# Reading a Protein Interface, One Swap at a Time

The target is a PilT domain-containing protein from Methylocystaceae, and the sequence shown may be one domain of it.

Target sequence: MRCFIDTNILVYLRDRRSPAKTEQATVWVGELSDHEGLVVSPQVINEFTAVLTRKLKMFSLAEVEPMVAEIGRWCDAPLTFETSTLAFGVHERFGFAWWDSLIVASALQSNCDLLLSEDMSHGQRMGPLMTINPFLVRPDEILSQD

The site is mostly helical. Leu10, Val11, Leu13, Phe48, Leu52, Met67, Ile71 and Trp74 offer greasy surface, joined by Phe59 from a loop. Around them sit charged residues: Arg14 and Arg73 are positive, while Glu23, Glu31, Glu65 and Glu70 are negative.

The binder is a 70-residue minibinder.

Starting design: MTEEERVLARVYRAARREARRSGNRKRAREKERAYRRVERGEPTEPDLWVAILAAGRFGLGRRLRRALRQ

Its helix 3 supplies most of the contacts, centered on Trp49, while helices 1, 2 and 4 add mainly charged ones. Every structure and outcome below is a model's prediction; no experiment has tested any of them.

Each candidate changes the working design, which is the best version so far.

## 1. Arg27 to Val, Pro46 to Met, Leu48 to Glu

What happens when one swap on helix 2 (Arg27 to Val) joins two on helix 3 (Pro46 to Met and Leu48 to Glu)?

Together they are computed to be strongly unfavorable, so the working design stays as it is. In it, Arg27 forms a salt bridge with the target's Glu65, Pro46 packs against Phe59, Glu63 and Met67, and Leu48 rests on Arg14. The model finds no reliable placement for the changed binder, so its new contacts cannot be read. Val cannot replace Arg27's charge, which may contribute, but the three effects cannot be separated.

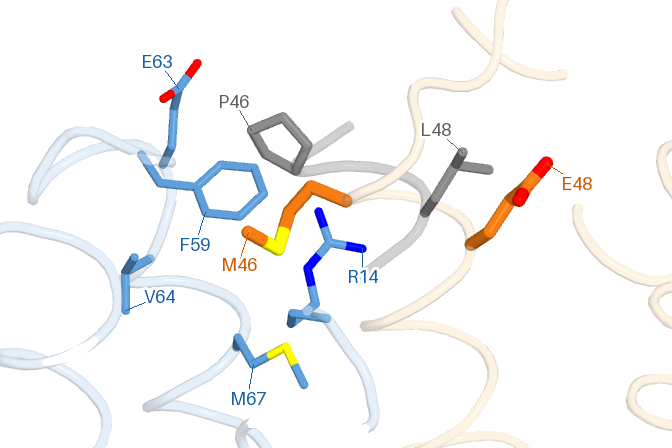
Close-up of Pro46 to Met and Leu48 to Glu near target residues Arg14, Phe59, Glu63, Val64 and Met67, with old side chains gray, new ones orange and the target's residues blue. Here and below, any dashes link polar atoms that lie close in one sampled model; the text goes by what most predictions agree on, which may be fewer bonds.

## 2. Arg57 to His

Arg57, near the end of helix 3, forms a salt bridge with the target's Glu70 and lies against Arg73, a like charge. What does His do there?

Predicted affinity decreases, and the swap is not kept. His57 holds no lasting contact with the target. Elsewhere, the binder's Glu18 loses its salt bridge with Arg73 and Lys26 loses its own with Glu65, though Lys31 now pairs with Glu65. The lost charge pairing at position 57 is a plausible cost.

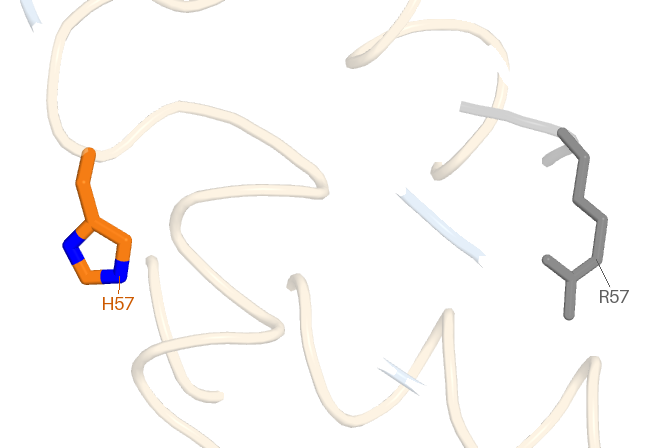
Close-up of Arg57 to His, with the old binder laid onto the new pose and no target residue close enough to be drawn.

## 3. Arg57 to Tyr

What if the same Arg57 becomes Tyr, a large aromatic residue, instead?

The predicted effect is strongly negative, and Arg57 remains. The old contacts with Glu70 and Arg73 have no dependable replacement, because the model cannot place this binder with confidence. Tyr, like His, gives up the salt bridge with Glu70, which may matter, but that alone does not explain why Tyr fares worse.

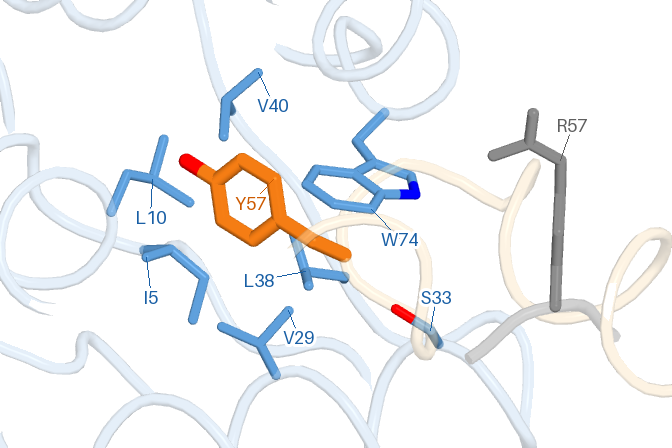
Close-up of Arg57 to Tyr, laid onto the earlier design's pose, with target residues including Leu10, Val29, Ser33 and Trp74.

## 4. Pro46 to Ala

Pro46 sits near the start of helix 3, against the target's Phe59, Glu63 and Met67. Is the smaller Ala enough?

On its own, this swap is computed to be unfavorable, so Pro46 stays. Ala46 still packs on Phe59 but no longer reaches Glu63 or Met67, a loss that fits its smaller size. On helix 4, Arg65 gains a salt bridge with Asp34 and a hydrogen bond to the backbone of Gly30, yet the overall prediction is still worse.

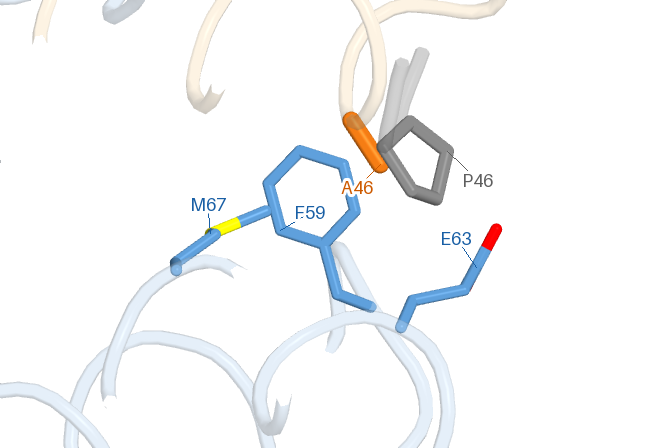
Close-up of Pro46 to Ala beside target residues Phe59, Glu63 and Met67.

## 5. Tyr12 to Phe, Pro46 to Ala, Arg57 to His

Now Pro46 to Ala and Arg57 to His come together, along with Tyr12 to Phe on helix 1, where neither side chain holds a lasting contact with the target. What does the set do?

Predicted affinity increases, and all three swaps enter the working design. Ala46 again keeps only Phe59. His57, however, now packs on Arg73 and hydrogen-bonds to it, in place of Arg57's salt bridge with Glu70. Ala54 gains contact with Glu70, and Arg65 pairs with Asp34, while Trp49, Val50 and Ile52 each lose one contact. Two of these swaps looked unfavorable alone, so the gain belongs to the combination, and the contacts do not show why.

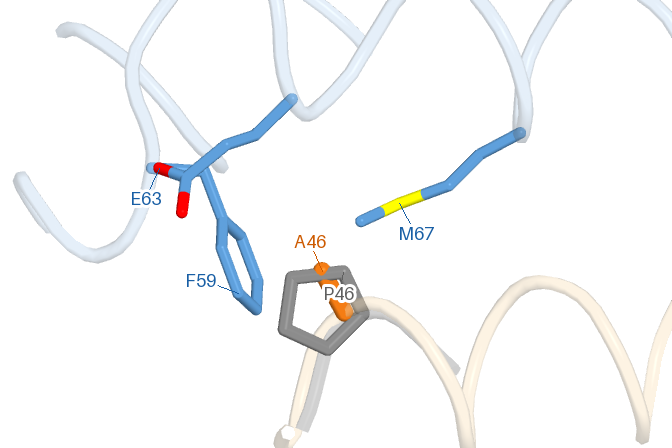
Close-up of Pro46 to Ala beside target residues Phe59, Glu63 and Met67.

## 6. Glu45 to Leu

At the start of helix 3, Glu45 forms a salt bridge with the target's Arg14 and packs on Phe59. Would greasy Leu serve as well?

The swap is computed to be strongly unfavorable, and Glu45 is retained. No trustworthy pose emerges, so Leu45's own contacts are unknown. Leu cannot pair with Arg14's positive charge, which is a likely part of the cost.

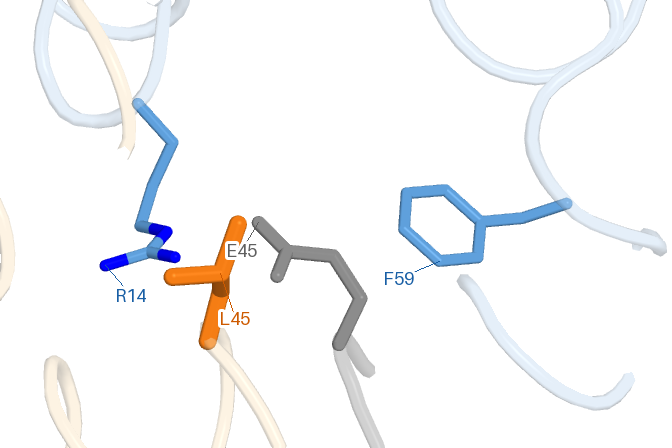
Close-up of Glu45 to Leu, laid onto the earlier design's pose, with target residues Arg14 and Phe59.

## 7. Val50 to Ala

Val50, in the middle of helix 3, packs on the target's Pro66 and Met67. What does trimming it to Ala do?

A large drop in predicted affinity follows, and Val50 stays. Ala50 makes only slight contact with Met67 and Glu70. The neighboring Trp49 also shifts, giving up Leu10 and Leu13 while gaining Leu52. The smaller side chain probably fills this greasy spot poorly.

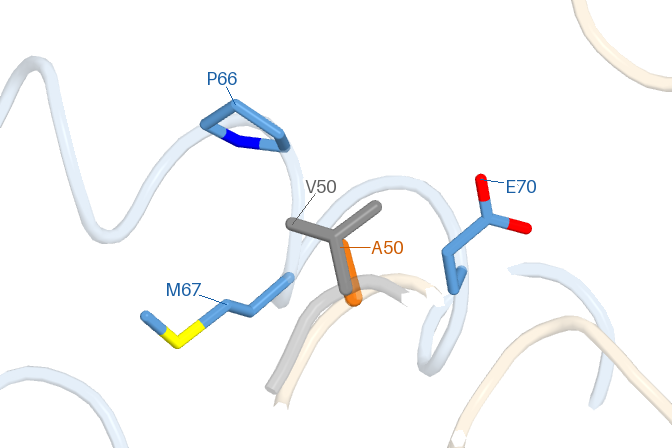
Close-up of Val50 to Ala beside target residues Pro66, Met67 and Glu70.

## 8. Glu45 to Gln, Ile52 to Val, Arg65 to Tyr

What if Glu45 becomes Gln and Ile52 becomes Val on helix 3, while Arg65 becomes Tyr on helix 4?

The predicted effect is strongly negative, and none of the three is adopted. Before the change, Glu45 pairs with the target's Arg14 and packs on Phe59, Ile52 packs on Arg14, and Arg65 pairs with Asp34 while touching Thr26 and Gly30. Afterwards the model offers no dependable arrangement. The result cannot be pinned on any one swap.

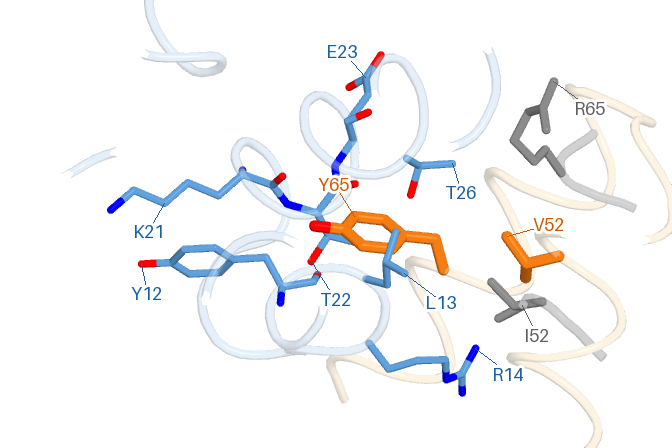
Close-up of Arg65 to Tyr and Ile52 to Val, laid onto the earlier design's pose, with target residues including Leu13, Arg14, Thr22, Glu23 and Thr26.

## 9. Glu45 to Ala

Ala at position 45 removes the acidic group and adds little bulk. Can the interface do without Glu45's salt bridge to the target's Arg14?

It is computed to be strongly unfavorable, so Glu45 remains. Ala45 still packs on Phe59, but the Arg14 salt bridge is gone and the whole pose shifts. Trp49 loses Leu13, and Arg62 loses its salt bridge with Glu31. Since the Phe59 contact survives, the missing partner for Arg14 is a reasonable suspect.

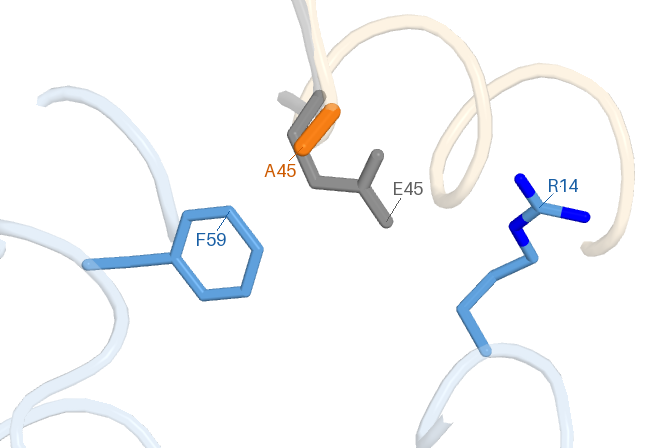
Close-up of Glu45 to Ala beside target residues Arg14 and Phe59.

## 10. Leu53 to Arg

Leu53, on helix 3, packs against the target's Met67, Glu70, Ile71 and Trp74. Does Arg suit that spot?

Predicted affinity decreases sharply, and Leu53 is kept. The model gives no settled pose, so no new contact for Arg53 can be trusted. A charged side chain is probably a poor match for surroundings made largely of Met67, Ile71 and Trp74.

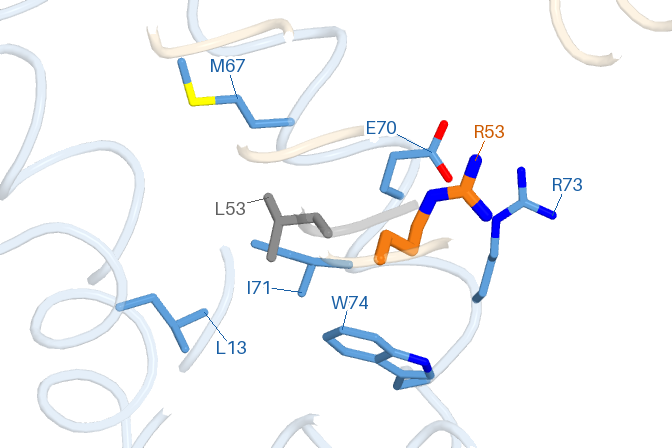
Close-up of Leu53 to Arg, laid onto the earlier design's pose, with target residues including Met67, Glu70, Ile71 and Trp74.

## 11. Ala46 to Val, Leu48 to Gln, Arg62 to Asn

What do Ala46 to Val and Leu48 to Gln on helix 3 do alongside Arg62 to Asn on helix 4?

The set is computed to be unfavorable and goes no further. Val46 adds the target's Glu63 and Met67 to the Phe59 contact that Ala46 had. Gln48 still packs on Arg14 and also hydrogen-bonds to it. Asn62, though, only grazes Asp34, where Arg62 had salt bridges with Glu31 and Asp34. Arg65 also loses its pairing with Asp34. The contacts point both ways and do not reveal which swap is costly.

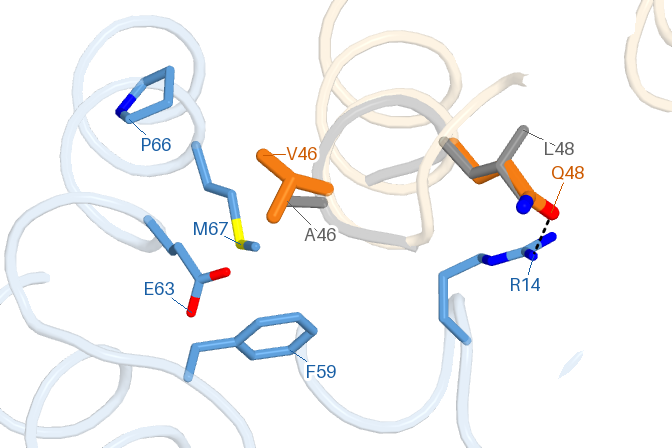
Close-up of Ala46 to Val and Leu48 to Gln near target residues Arg14, Phe59, Glu63, Pro66 and Met67.

## 12. Ala54 to Arg

Ala54, on helix 3, packs on the target's Glu70. Would a positive Arg, able to pair with that acid, do better?

The predicted effect is strongly negative, and Ala54 stays. Arg54 does form the salt bridge with Glu70, but it also sits near Arg73, another positive charge. Meanwhile, Trp49 loses Leu10 and Leu13, and Leu53 loses Trp74. Repulsion from Arg73 may help explain why the new salt bridge does not pay.

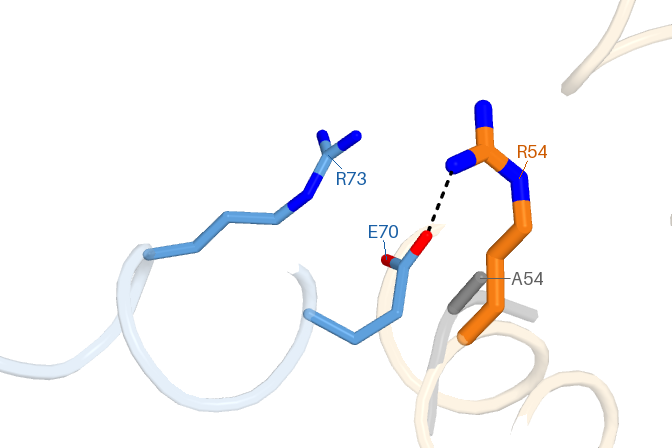
Close-up of Ala54 to Arg beside target residues Glu70 and Arg73.

## 13. Glu18 to Ile, Leu48 to Thr, Leu53 to Pro

How does the binder fare with Glu18 to Ile on helix 1, plus Leu48 to Thr and Leu53 to Pro on helix 3?

Badly: the trio is computed to be strongly unfavorable and is dropped. At stake are Glu18's salt bridge with the target's Arg73, Leu48's contact with Arg14, and Leu53's packing on Met67, Glu70, Ile71 and Trp74. No credible pose shows what replaces them. Pro tends to disrupt helices, so it may contribute, but nothing here isolates it.

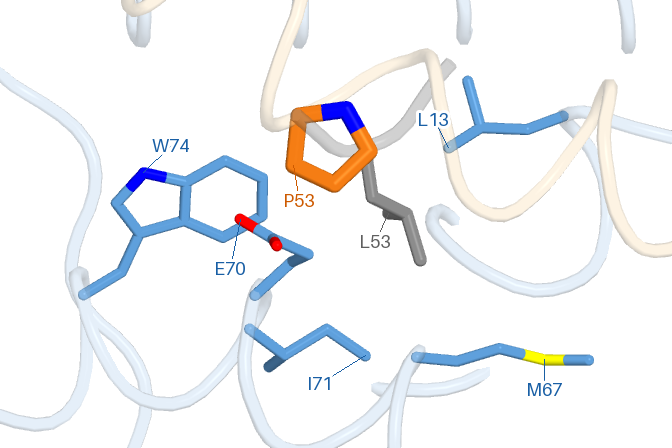
Close-up of Leu53 to Pro, laid onto the earlier design's pose, with target residues Leu13, Met67, Glu70, Ile71 and Trp74.

## 14. Glu45 to Tyr

Can an aromatic Tyr replace Glu45, which pairs with the target's Arg14 and packs on Phe59?

Predicted affinity falls steeply, and Glu45 holds its place. The modelled complex is too uncertain to show what Tyr45 touches. As with Leu and Ala, the salt bridge to Arg14 is given up, which is a plausible reason.

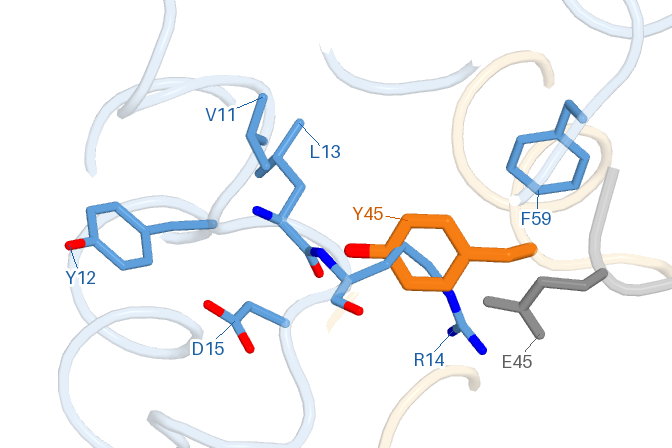
Close-up of Glu45 to Tyr, laid onto the earlier design's pose, with target residues including Val11, Leu13, Arg14 and Phe59.

## 15. Leu48 to Ile

Leu48, on helix 3, packs on the target's Arg14. Does it matter if Leu becomes Ile, a greasy residue of the same size but different shape?

It does: the swap is computed to be favorable, and Ile48 joins the working design. Its own contact, with Arg14, is unchanged. Around it, Ile52 gains Leu13 and Arg65 gains a salt bridge with Glu23, while Trp49 loses Leu10 and Leu13. These mixed changes do not clearly explain the gain.

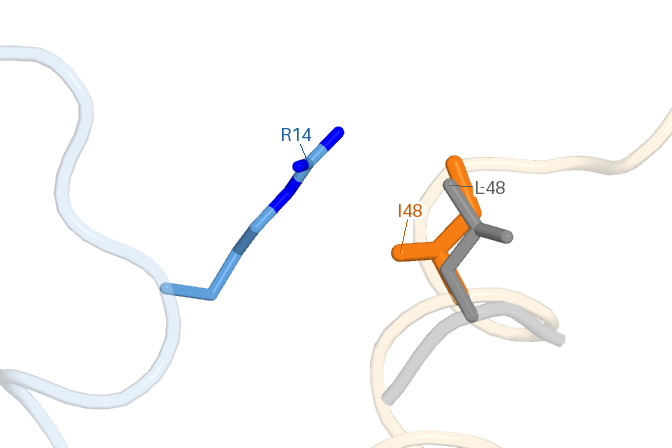
Close-up of Leu48 to Ile beside target residue Arg14.

## 16. Glu45 to Gln, Arg62 to Lys, Arg65 to Glu

What happens with Glu45 to Gln on helix 3, and Arg62 to Lys and Arg65 to Glu on helix 4?

Predicted affinity is essentially unchanged, so the working design stays put. Gln45 trades the salt bridge with the target's Arg14 for a hydrogen bond and keeps Phe59. Lys62 packs on Val27 instead of pairing with Glu31. Glu65 loses Arg65's salt bridge with Glu23 but packs on Thr22, Glu23 and Thr26. Gln's polar contact with Arg14 may soften the loss of charge, though the combination hides each separate effect.

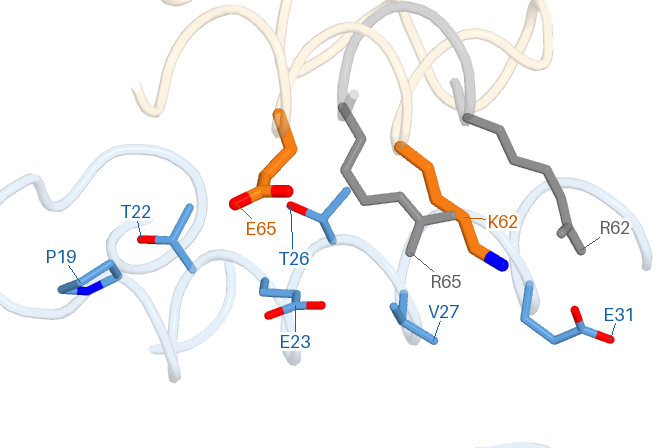
Close-up of Arg65 to Glu and Arg62 to Lys near target residues including Thr22, Glu23, Thr26, Val27 and Glu31.

## 17. Lys31 to Arg

On helix 2, Lys31 forms a salt bridge with the target's Glu70. Does Arg, also positive, improve on it?

The predicted effect is close to neutral, and Lys31 remains. Arg31 keeps the salt bridge, and its side chain adds packing on Pro66 and a hydrogen bond to that residue's backbone. Against this, the binder's Glu18 now lies near Glu70, a like charge. Preserving the positive charge probably accounts for the small difference.

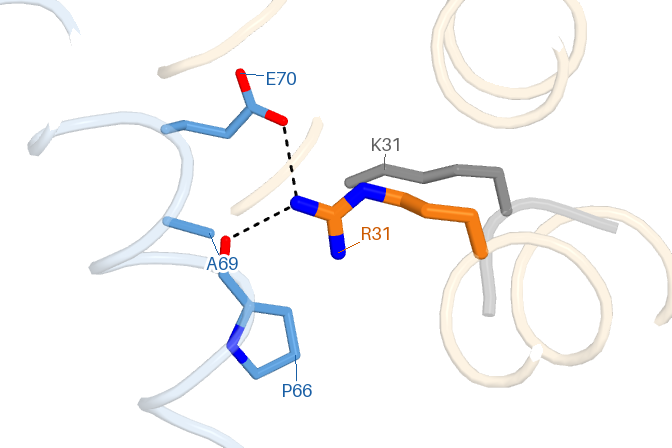
Close-up of Lys31 to Arg beside target residues Pro66, Ala69 and Glu70.

## 18. Arg65 to Ile

Arg65, on helix 4, pairs with the target's Glu23 and packs on Thr26. What if it becomes greasy Ile?

The swap is computed to be unfavorable, and Arg65 stays. Ile65 packs on Thr22 and Thr26 but cannot pair with Glu23. That loss is a plausible cost, though a doubtful one, because the earlier set containing Glu65 lost the same salt bridge and came out level.

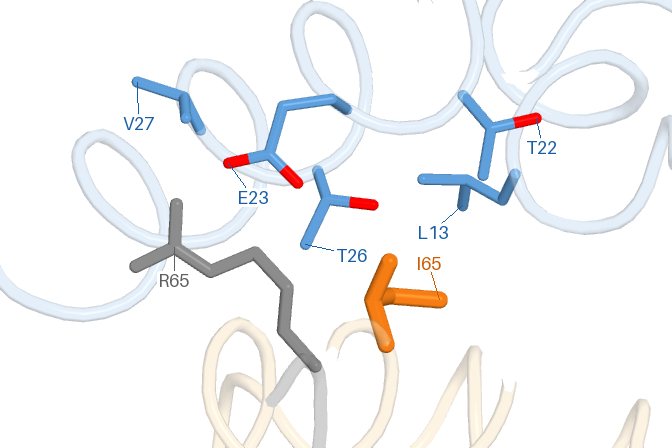
Close-up of Arg65 to Ile near target residues Leu13, Thr22, Glu23, Thr26 and Val27.

## 19. Gly56 to Phe

Gly56, near the end of helix 3, has no side chain and only brushes the target's Ser33 and Asp34. What does a large aromatic Phe do there?

Predicted affinity increases, and Phe56 is carried forward. It packs on Leu13, Thr26, Val29, Gly30 and Trp74, and its backbone hydrogen-bonds to Ser33. Nearby, His57 exchanges its hydrogen bond with Arg73 for one to the backbone of Glu70, Ala46 gains Glu63, and Trp49 gains Met58. Filling greasy surface that Gly left uncovered is the likely benefit.

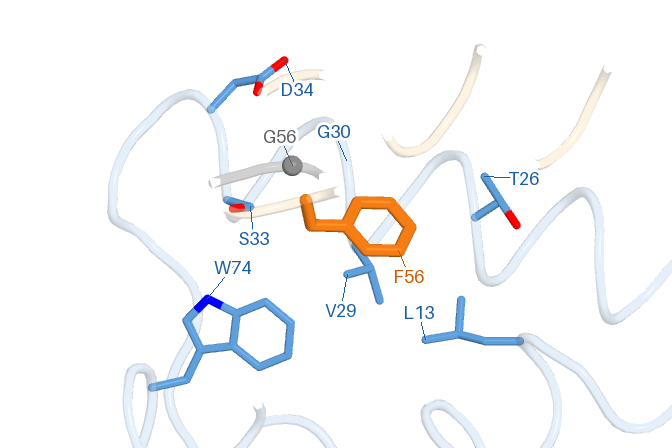
Close-up of Gly56 to Phe near target residues Leu13, Thr26, Val29, Gly30, Ser33, Asp34 and Trp74.

## What this target wants from a binder

The last working design is the best overall. It carries Tyr12 to Phe, Pro46 to Ala, Leu48 to Ile, Gly56 to Phe and Arg57 to His. Its predicted affinity is far higher than the starting design's, and its interface is modelled with confidence.

Final design: MTEEERVLARVFRAARREARRSGNRKRAREKERAYRRVERGEPTEADIWVAILAAFHFGLGRRLRRALRQ

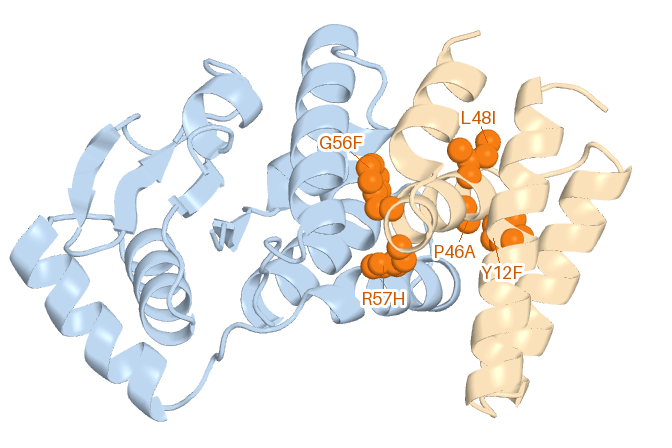
The whole final complex, with the target pale blue, the binder pale orange, and the side chains that differ from the start as orange spheres.

The predictions favor a helix 3 that is greasy through its middle and polar at its start. Position 45 faces Arg14 and favors Glu: Leu, Ala and Tyr are each predicted to be much worse, while Gln came out level in one combination and far worse in another. Positions 50 and 53 favor Val and Leu against the patch around Met67; Ala at 50 and Arg at 53 are both strongly disfavored. Position 48 favors Ile over Leu, for reasons the contacts leave open. Position 56 rewards a large aromatic that covers Leu13, Val29 and Trp74. Trp49 has the broadest set of contacts, but it was never changed, so its importance is only inferred.

Charge needs care. Position 31 favors a positive residue facing Glu70, with Lys and Arg nearly equal, yet Arg at position 54 is strongly disfavored, perhaps because Arg73 is close. At position 65, Arg is favored over Ile, although Glu was tolerated within a combination.

Some lessons depend on context. Ala at 46 and His at 57 are each predicted to hurt alone, yet both belong to a favorable set with Phe12. The predictions therefore advise against discarding a swap for good after a single test, and against crediting any one member of a successful group.